The starting design is a 90-residue minibinder that lays its first and fourth helices against a largely helical surface of the target, an SCF E3 ubiquitin ligase subunit from an unclassified Pseudogymnoascus. All structures and binding effects described here come from computation, and none is an experimental finding.

Target sequence: MSDSTRPKTITLVSNDEVLIVVERQTAKLSLTLANMLEDLQPDAKVVVPIPNVNGEVLKKIFKWCEHHKDDPPEVIPDYRRMIADIEYWDQKFLQVDEKMLYDIFMASNYLDIKPLLDVCCKTVANMIQGKSPEEIRKTLNIPDDLTADDLS

Starting design: MPRRRKFRLSRSERRILRFLEKLFKGFNPRMGELYEKYVNLAIEEDVDFEEVLDEIDEEIERVEDPREKRMLILLAAVVGLLKRDHEENQ

Folding the sequences together gives this model.
Amino acid sequence: MSDSTRPKTITLVSNDEVLIVVERQTAKLSLTLANMLEDLQPDAKVVVPIPNVNGEVLKKIFKWCEHHKDDPPEVIPDYRRMIADIEYWDQKFLQVDEKMLYDIFMASNYLDIKPLLDVCCKTVANMIQGKSPEEIRKTLNIPDDLTADDLS
Amino acid sequence: MPRRRKFRLSRSERRILRFLEKLFKGFNPRMGELYEKYVNLAIEEDVDFEEVLDEIDEEIERVEDPREKRMLILLAAVVGLLKRDHEENQ
């Protein structure tokens, strides 16, 4: 029988109720979603709530996944070469403020999107290499204000 | 009990370390634990940065998950930041 009964897309629902339609191939870059899709009937209409990620972050993450969906399988990276190999597109993708970088990082870990998490780690490592603390703060757009932790 | 003298951190350094702490804790509890351990060692006034970096290298070899290896390489870079600041304030 043909594949015509299998849905080609799924719908994600952010924690602020934004709907995001993604291809199954794109969604499978998330191992969390890939595992969930294996548990469902192939022809099921799939609407997946993502309770810990808002719509802005979710759109951004799946834009990354869409760009990379046809990449060859990732070779285990040489952990000693963290700094060297960030594509220009990924560099531009992560030119974001501290809050967005944190949110992308947490969502990529939560959704188990390993290659995106790796790019996030490389980006942070590149930002701090050879820079003063003030330069790093400005690059990440971190506010210079006190907290209870700073007073201990 | 011996008093441990801490290297004084600038306001900018405290903010950066707090952001990084959130990243490491958000990754998983083990990486958060290692971040706290090695950053606390790296801010002691009498720190041996070579010993701290050697311990992080040993942990990199010990862990199996390539993502944890990358987090630990990032941790080594954080210790390098603190080393540079310590040397500039000496």

On helix 1, binder Ile16, Phe19, Leu23 and Phe27 follow a strip of the target that runs from Pro133 and Ile136 past Leu101 and Tyr102 to Phe105. On helix 4, binder Met71 and Leu74 meet target Phe105, Val124 and Ala125, while binder Arg67 and Arg70 form salt bridges with target Asp112 and Asp118. Each mutant is built from and compared with the best design so far, the incumbent.

The first mutant changes arginine 15 to phenylalanine and glycine 26 to glutamine. The predicted verdict is a severely impaired binder. In the incumbent, Arg15 lies against target Ile142 and Leu146, and the Gly26 backbone hydrogen-bonds to target Asn109. The mutant cannot be placed reliably on the target, so neither substitution can be singled out.

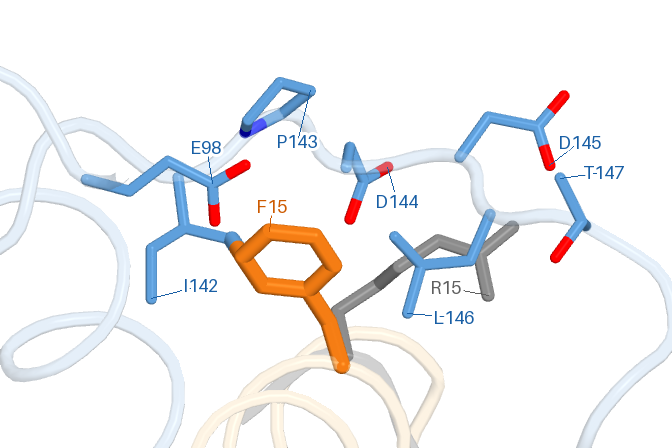
Arginine 15 to phenylalanine near target Ile142 and Leu146, with the old side chain gray, the new one orange and target residues blue. Here and below, any dashes link polar atoms that lie close in one sampled model; some don't hold up in repeat predictions, and the text doesn't count them.

If we introduce phenylalanine 19 to leucine, methionine 71 to serine and leucine 74 to isoleucine, we see much looser predicted binding. The original residues cover target Glu98, Leu101, Leu140, Phe105, Val124 and Ala125, and no dependable complex emerges without them. Shrinking two nonpolar side chains and reshaping a third plausibly spoils the fit.

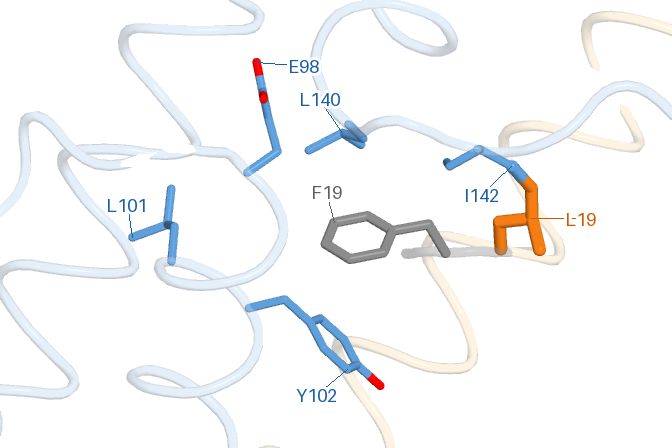
Phenylalanine 19 to leucine, with target Glu98, Leu101, Tyr102 and Leu140.

In this binder, phenylalanine 27 to aspartate with valine 78 to alanine sharply reduces predicted binding. Phe27 rests on target Phe105 and Leu117, whereas Val78 only grazes target Ile128. The mutant's placement is uncertain, but a carboxylate would be costly to bury against those nonpolar groups.

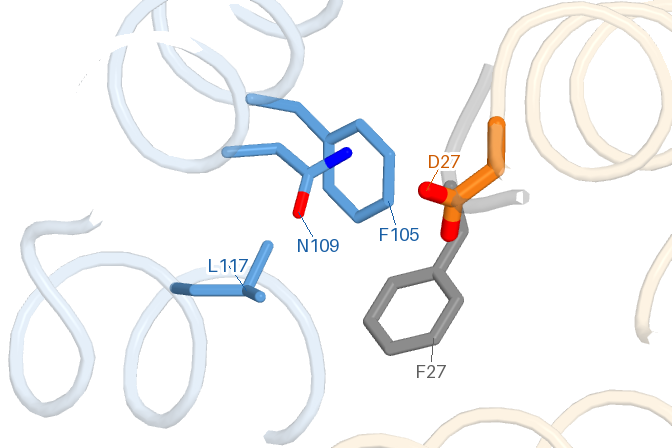
Phenylalanine 27 to aspartate, overlaid on the earlier design's pose, with target Phe105, Asn109 and Leu117.

Under serine 12 to tryptophan, glutamate 13 to leucine and arginine 70 to valine, the modelled interface becomes weaker. Trp12 reaches target Arg137 and Asp144 but gives up serine's hydrogen bond to target Glu134, and Leu13 hardly meets target Pro133. Val70 touches target Tyr79 and Cys121 but cannot pair with Asp118. The added nonpolar surface apparently fails to repay the lost polar bonds.

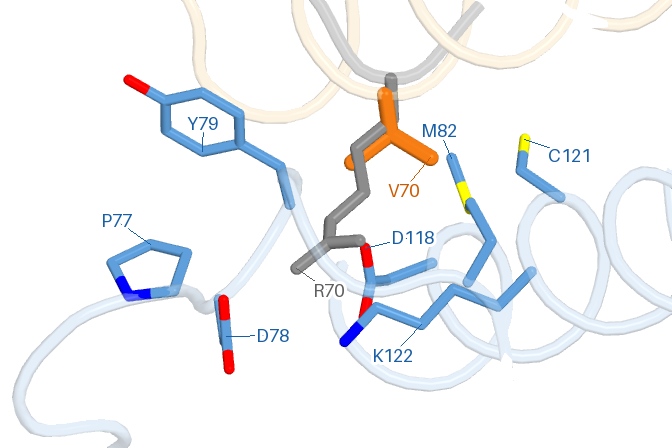
Arginine 70 to valine, with target Tyr79, Asp118, Cys121 and Lys122.

Arginine 67 to valine, methionine 71 to isoleucine and valine 78 to tryptophan likely make a looser binder, by prediction. Val67 keeps target Leu117 but loses the salt bridge to Asp112, a plausible cost. Ile71 still meets target Phe105, and Trp78, for all its size, only brushes target Ile128.

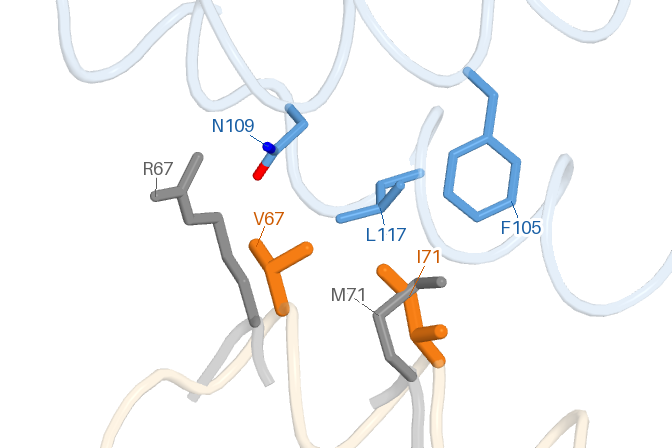
Arginine 67 to valine and methionine 71 to isoleucine near target Phe105 and Leu117, with the old binder overlaid on the new pose.

For isoleucine 16 to valine, arginine 70 to serine and arginine 84 to glycine, the computed verdict is a roughly equivalent binder. Val16 keeps target Ile136 and trades Pro133 for Arg137. Ser70 replaces the salt bridge to target Asp118 with a hydrogen bond and removes a positive charge from beside target Lys122. Gly84 loses arginine's hydrogen bonds to the target backbone. Gains and losses may cancel, and the incumbent stays.

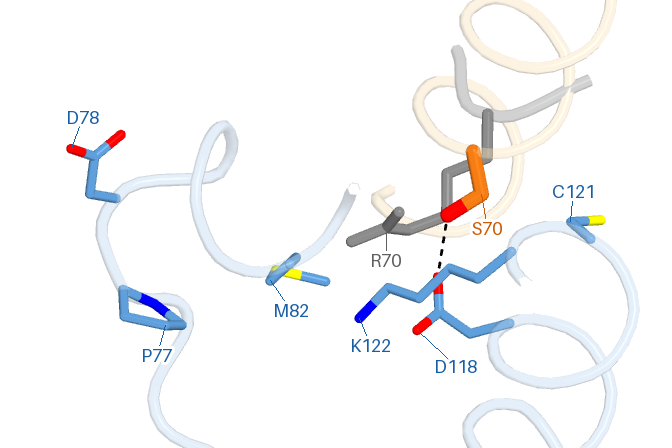
Arginine 70 to serine, with target Asp118, Cys121 and Lys122.

If we introduce arginine 14 to asparagine, lysine 22 to glutamate and isoleucine 60 to methionine, predicted binding loosens. Positions 14 and 60 make little contact before or after. Glu22 largely withdraws from target Tyr102, perhaps because it is shorter than lysine and shares the charge of nearby target Glu98. Binder Phe27 also comes away from target Phe105 and Leu117.

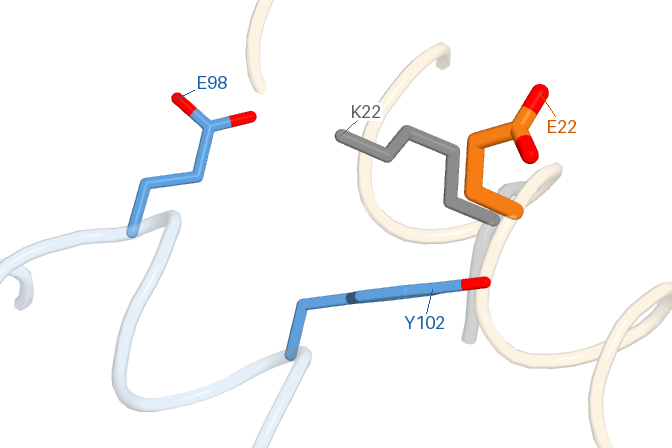
Lysine 22 to glutamate, with target Glu98 and Tyr102.

Phenylalanine 19 to serine with lysine 69 to asparagine greatly reduces computed binding. Lys69 normally leans on target Tyr79, and Phe19 on target Leu101 and Leu140. The mutant finds no reliable binding position, possibly because serine leaves the ring's nonpolar site unfilled.

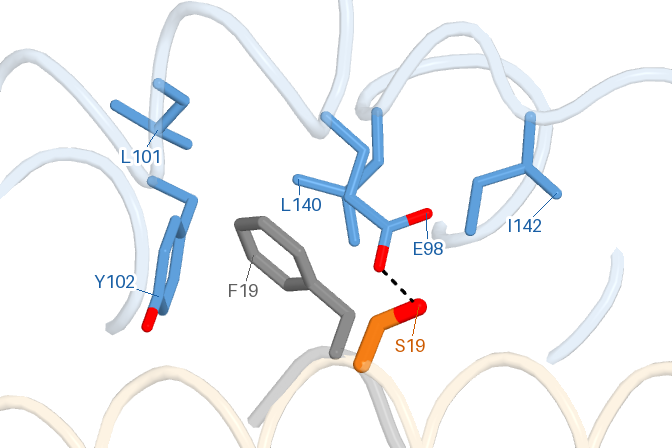
Phenylalanine 19 to serine, with target Glu98, Leu101 and Leu140.

Under arginine 11 to glutamate, glycine 26 to proline and arginine 70 to methionine, the predicted interface becomes far weaker. Glu11 keeps target Leu146 but leaves Asp144, and Met70 loses the salt bridge to target Asp118. Pro26 retains the backbone bond to target Asn109, though proline may strain the helix. Binder Ser12 and Glu13 also lose hold of target Pro133.

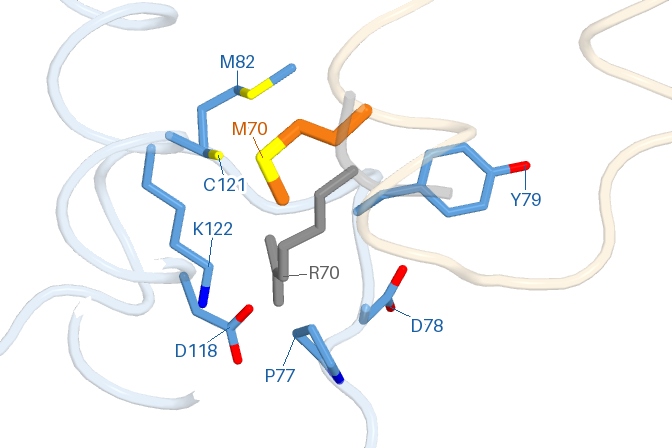
Arginine 70 to methionine, with target Asp118, Cys121 and Lys122.

Isoleucine 16 to valine with isoleucine 73 to glycine is predicted to make a tighter binder. Val16 again shifts from target Pro133 to Arg137, and Gly73 gives up most of the contact with target Tyr79 and Met82. These local changes do not explain the gain. Removing bulk may let the binder settle differently, since binder Asp57 now forms a salt bridge with target Arg80 and binder Arg67 hydrogen-bonds to target Asn109. Both substitutions are carried forward in the new incumbent.

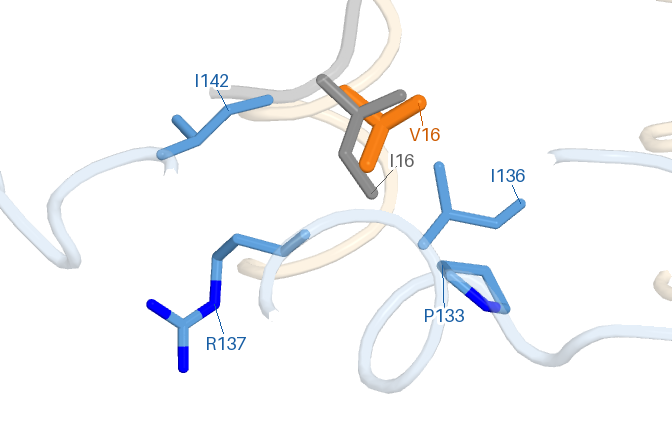
Isoleucine 16 to valine, with target Pro133, Ile136 and Arg137.

For arginine 14 to tyrosine with proline 66 to valine, the predicted verdict is an impaired binder. Unlike the arginine, Tyr14 engages the target, at Leu146 and the Asp150 backbone. Val66 moves from target Lys114 to Tyr79, and binder Arg67 loses Lys114 too. Disturbing this part of helix 4 may outweigh what the tyrosine adds.

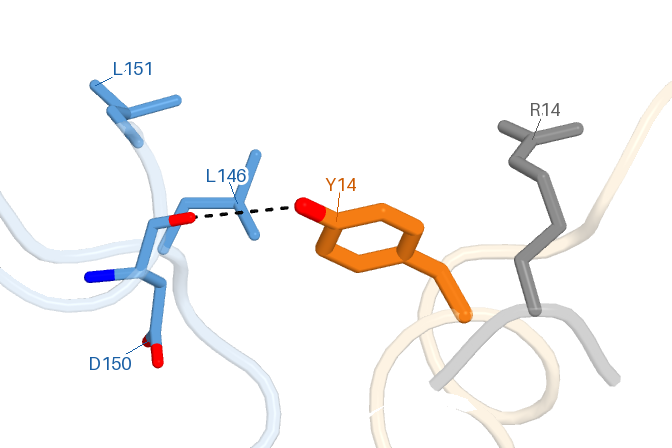
Arginine 14 to tyrosine, with target Leu146, Asp150 and Leu151.

If we introduce phenylalanine 19 to glutamine, arginine 70 to leucine and valine 78 to alanine, we see far looser modelled binding. Val78 makes little contact, but the other substitutions remove the ring beside target Leu140 and Ile142 and the charge paired with target Asp118. No trustworthy complex is obtained, as with both earlier mutants lacking Phe19, although each carries other changes.

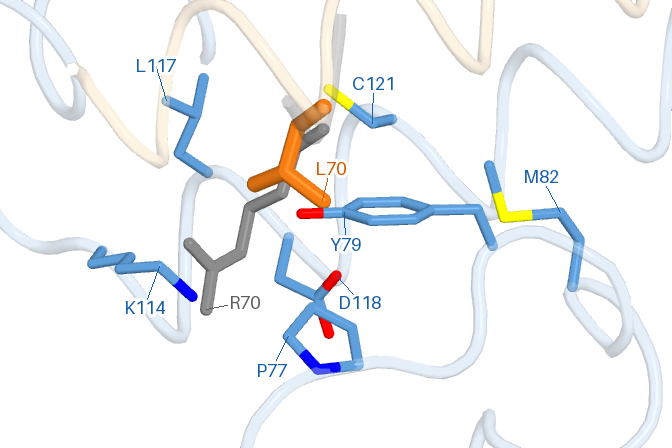
Arginine 70 to leucine, with target Tyr79, Lys114 and Asp118.

Together, lysine 22 to arginine, arginine 70 to serine and leucine 81 to phenylalanine boost predicted binding. Arg22 lies against target Tyr102, which the incumbent's lysine only skims. Ser70 hydrogen-bonds to target Lys114 and Asp118, as a hydroxyl can both accept and donate. Phe81 moves from target Ile136 to Ile128, and binder Phe19 gains target Leu101 and Tyr102. The credit cannot be divided, and all three substitutions enter the incumbent.

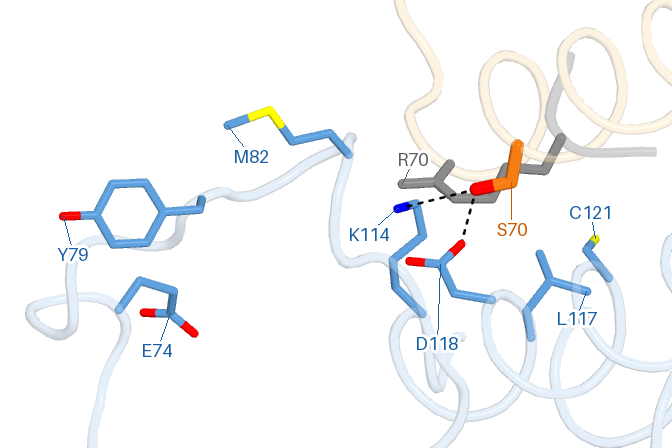
Arginine 70 to serine, with target Lys114, Asp118 and Cys121.

Under leucine 20 to phenylalanine, phenylalanine 27 to leucine and arginine 67 to lysine, the predicted interface is about as strong as before. Phe20 extends from target Val124 to Ile128 and Leu140, Leu27 adds target Phe105 and Met106, and Lys67 preserves the bonds to target Asn109 and Asp112. However, the binder shifts and its Phe19 leaves target Glu98 and Leu101, which may offset the gains. The incumbent is retained.

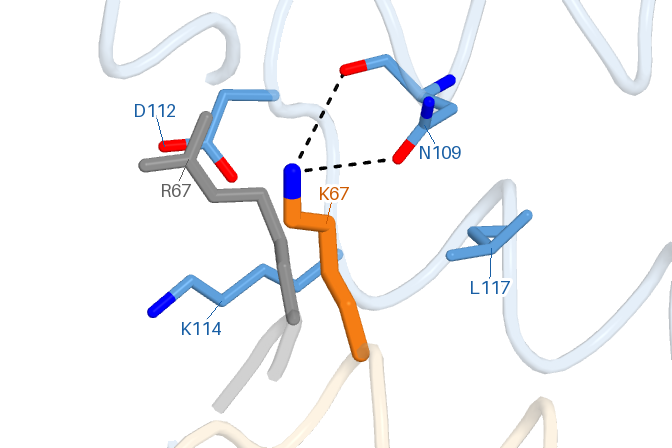
Arginine 67 to lysine, with target Asn109, Asp112, Lys114 and Leu117.

Phenylalanine 27 to tryptophan with leucine 74 to phenylalanine is expected to make a much looser binder. Trp27 adds target Leu117 but loses the backbone bond to Asn109. Phe74 keeps target Cys121, Val124 and Ala125 and adds Phe105, while binder Leu23 loses target Val124. The larger rings may crowd a site that is already filled.

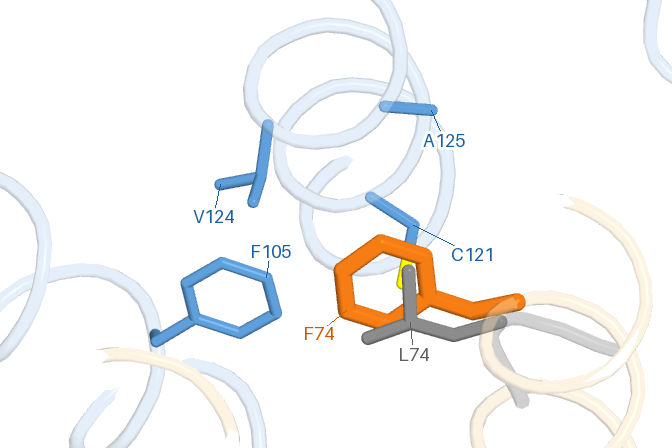
Leucine 74 to phenylalanine near target Phe105, Cys121, Val124 and Ala125, with the old binder overlaid on the new pose.

For leucine 17 to valine with leucine 23 to glutamate, the computed verdict is a severely impaired binder. Position 17 loses only a faint contact with target Ile128. Glu23 keeps target Tyr102 but abandons Phe105 and Val124, and the binder shifts. A charge in this nonpolar patch is the likelier cause.

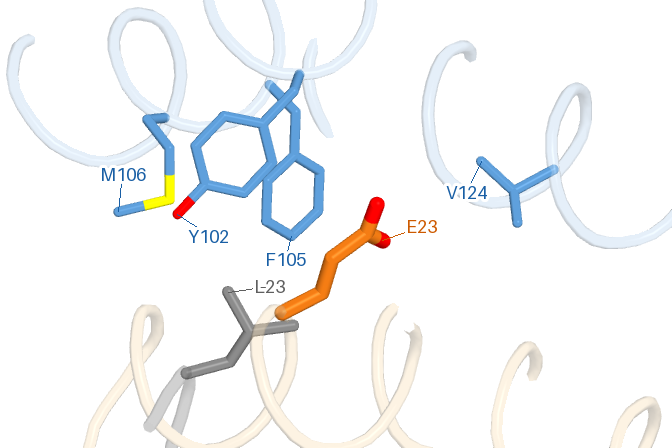
Leucine 23 to glutamate, with target Tyr102, Phe105 and Val124.

The best design overall carries isoleucine 16 to valine, lysine 22 to arginine, arginine 70 to serine, isoleucine 73 to glycine and leucine 81 to phenylalanine. It is predicted to bind far better than the start, with a confidently modelled interface.

Final design: MPRRRKFRLSRSERRVLRFLERLFKGFNPRMGELYEKYVNLAIEEDVDFEEVLDEIDEEIERVEDPREKSMLGLLAAVVGFLKRDHEENQ

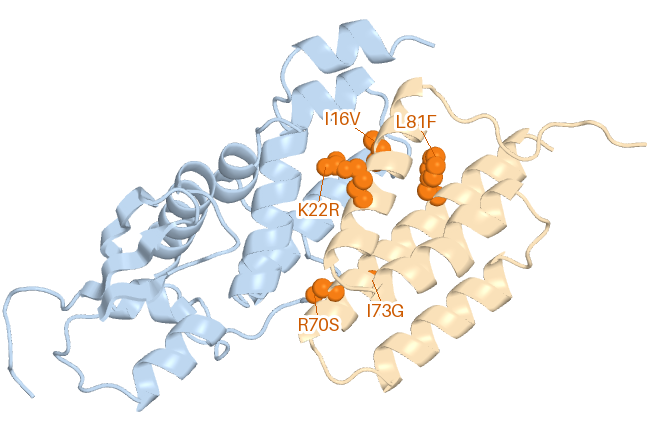
The final complex, with the target pale blue, the binder pale orange and side chains that differ from the start as orange spheres.

The predictions favor a closely fitted nonpolar center, although every inference rests on combined substitutions. Binder Phe19 covers target Leu101 and Tyr102, while binder Leu23, Met71 and Leu74 cover target Phe105 and Val124. Binder Val16 and Phe81 meet target Ile128, and position 27 appears to accept phenylalanine or leucine.

At the rim, they favor arginine at binder position 22 against target Tyr102, arginine or lysine at 67 for target Asp112 and Asn109, and a polar side chain such as serine at 70 for target Asp118. They disfavor replacing Phe19, acidic residues at 22, 23 or 27, nonpolar residues at 67 or 70, and enlarging 27 and 74 together.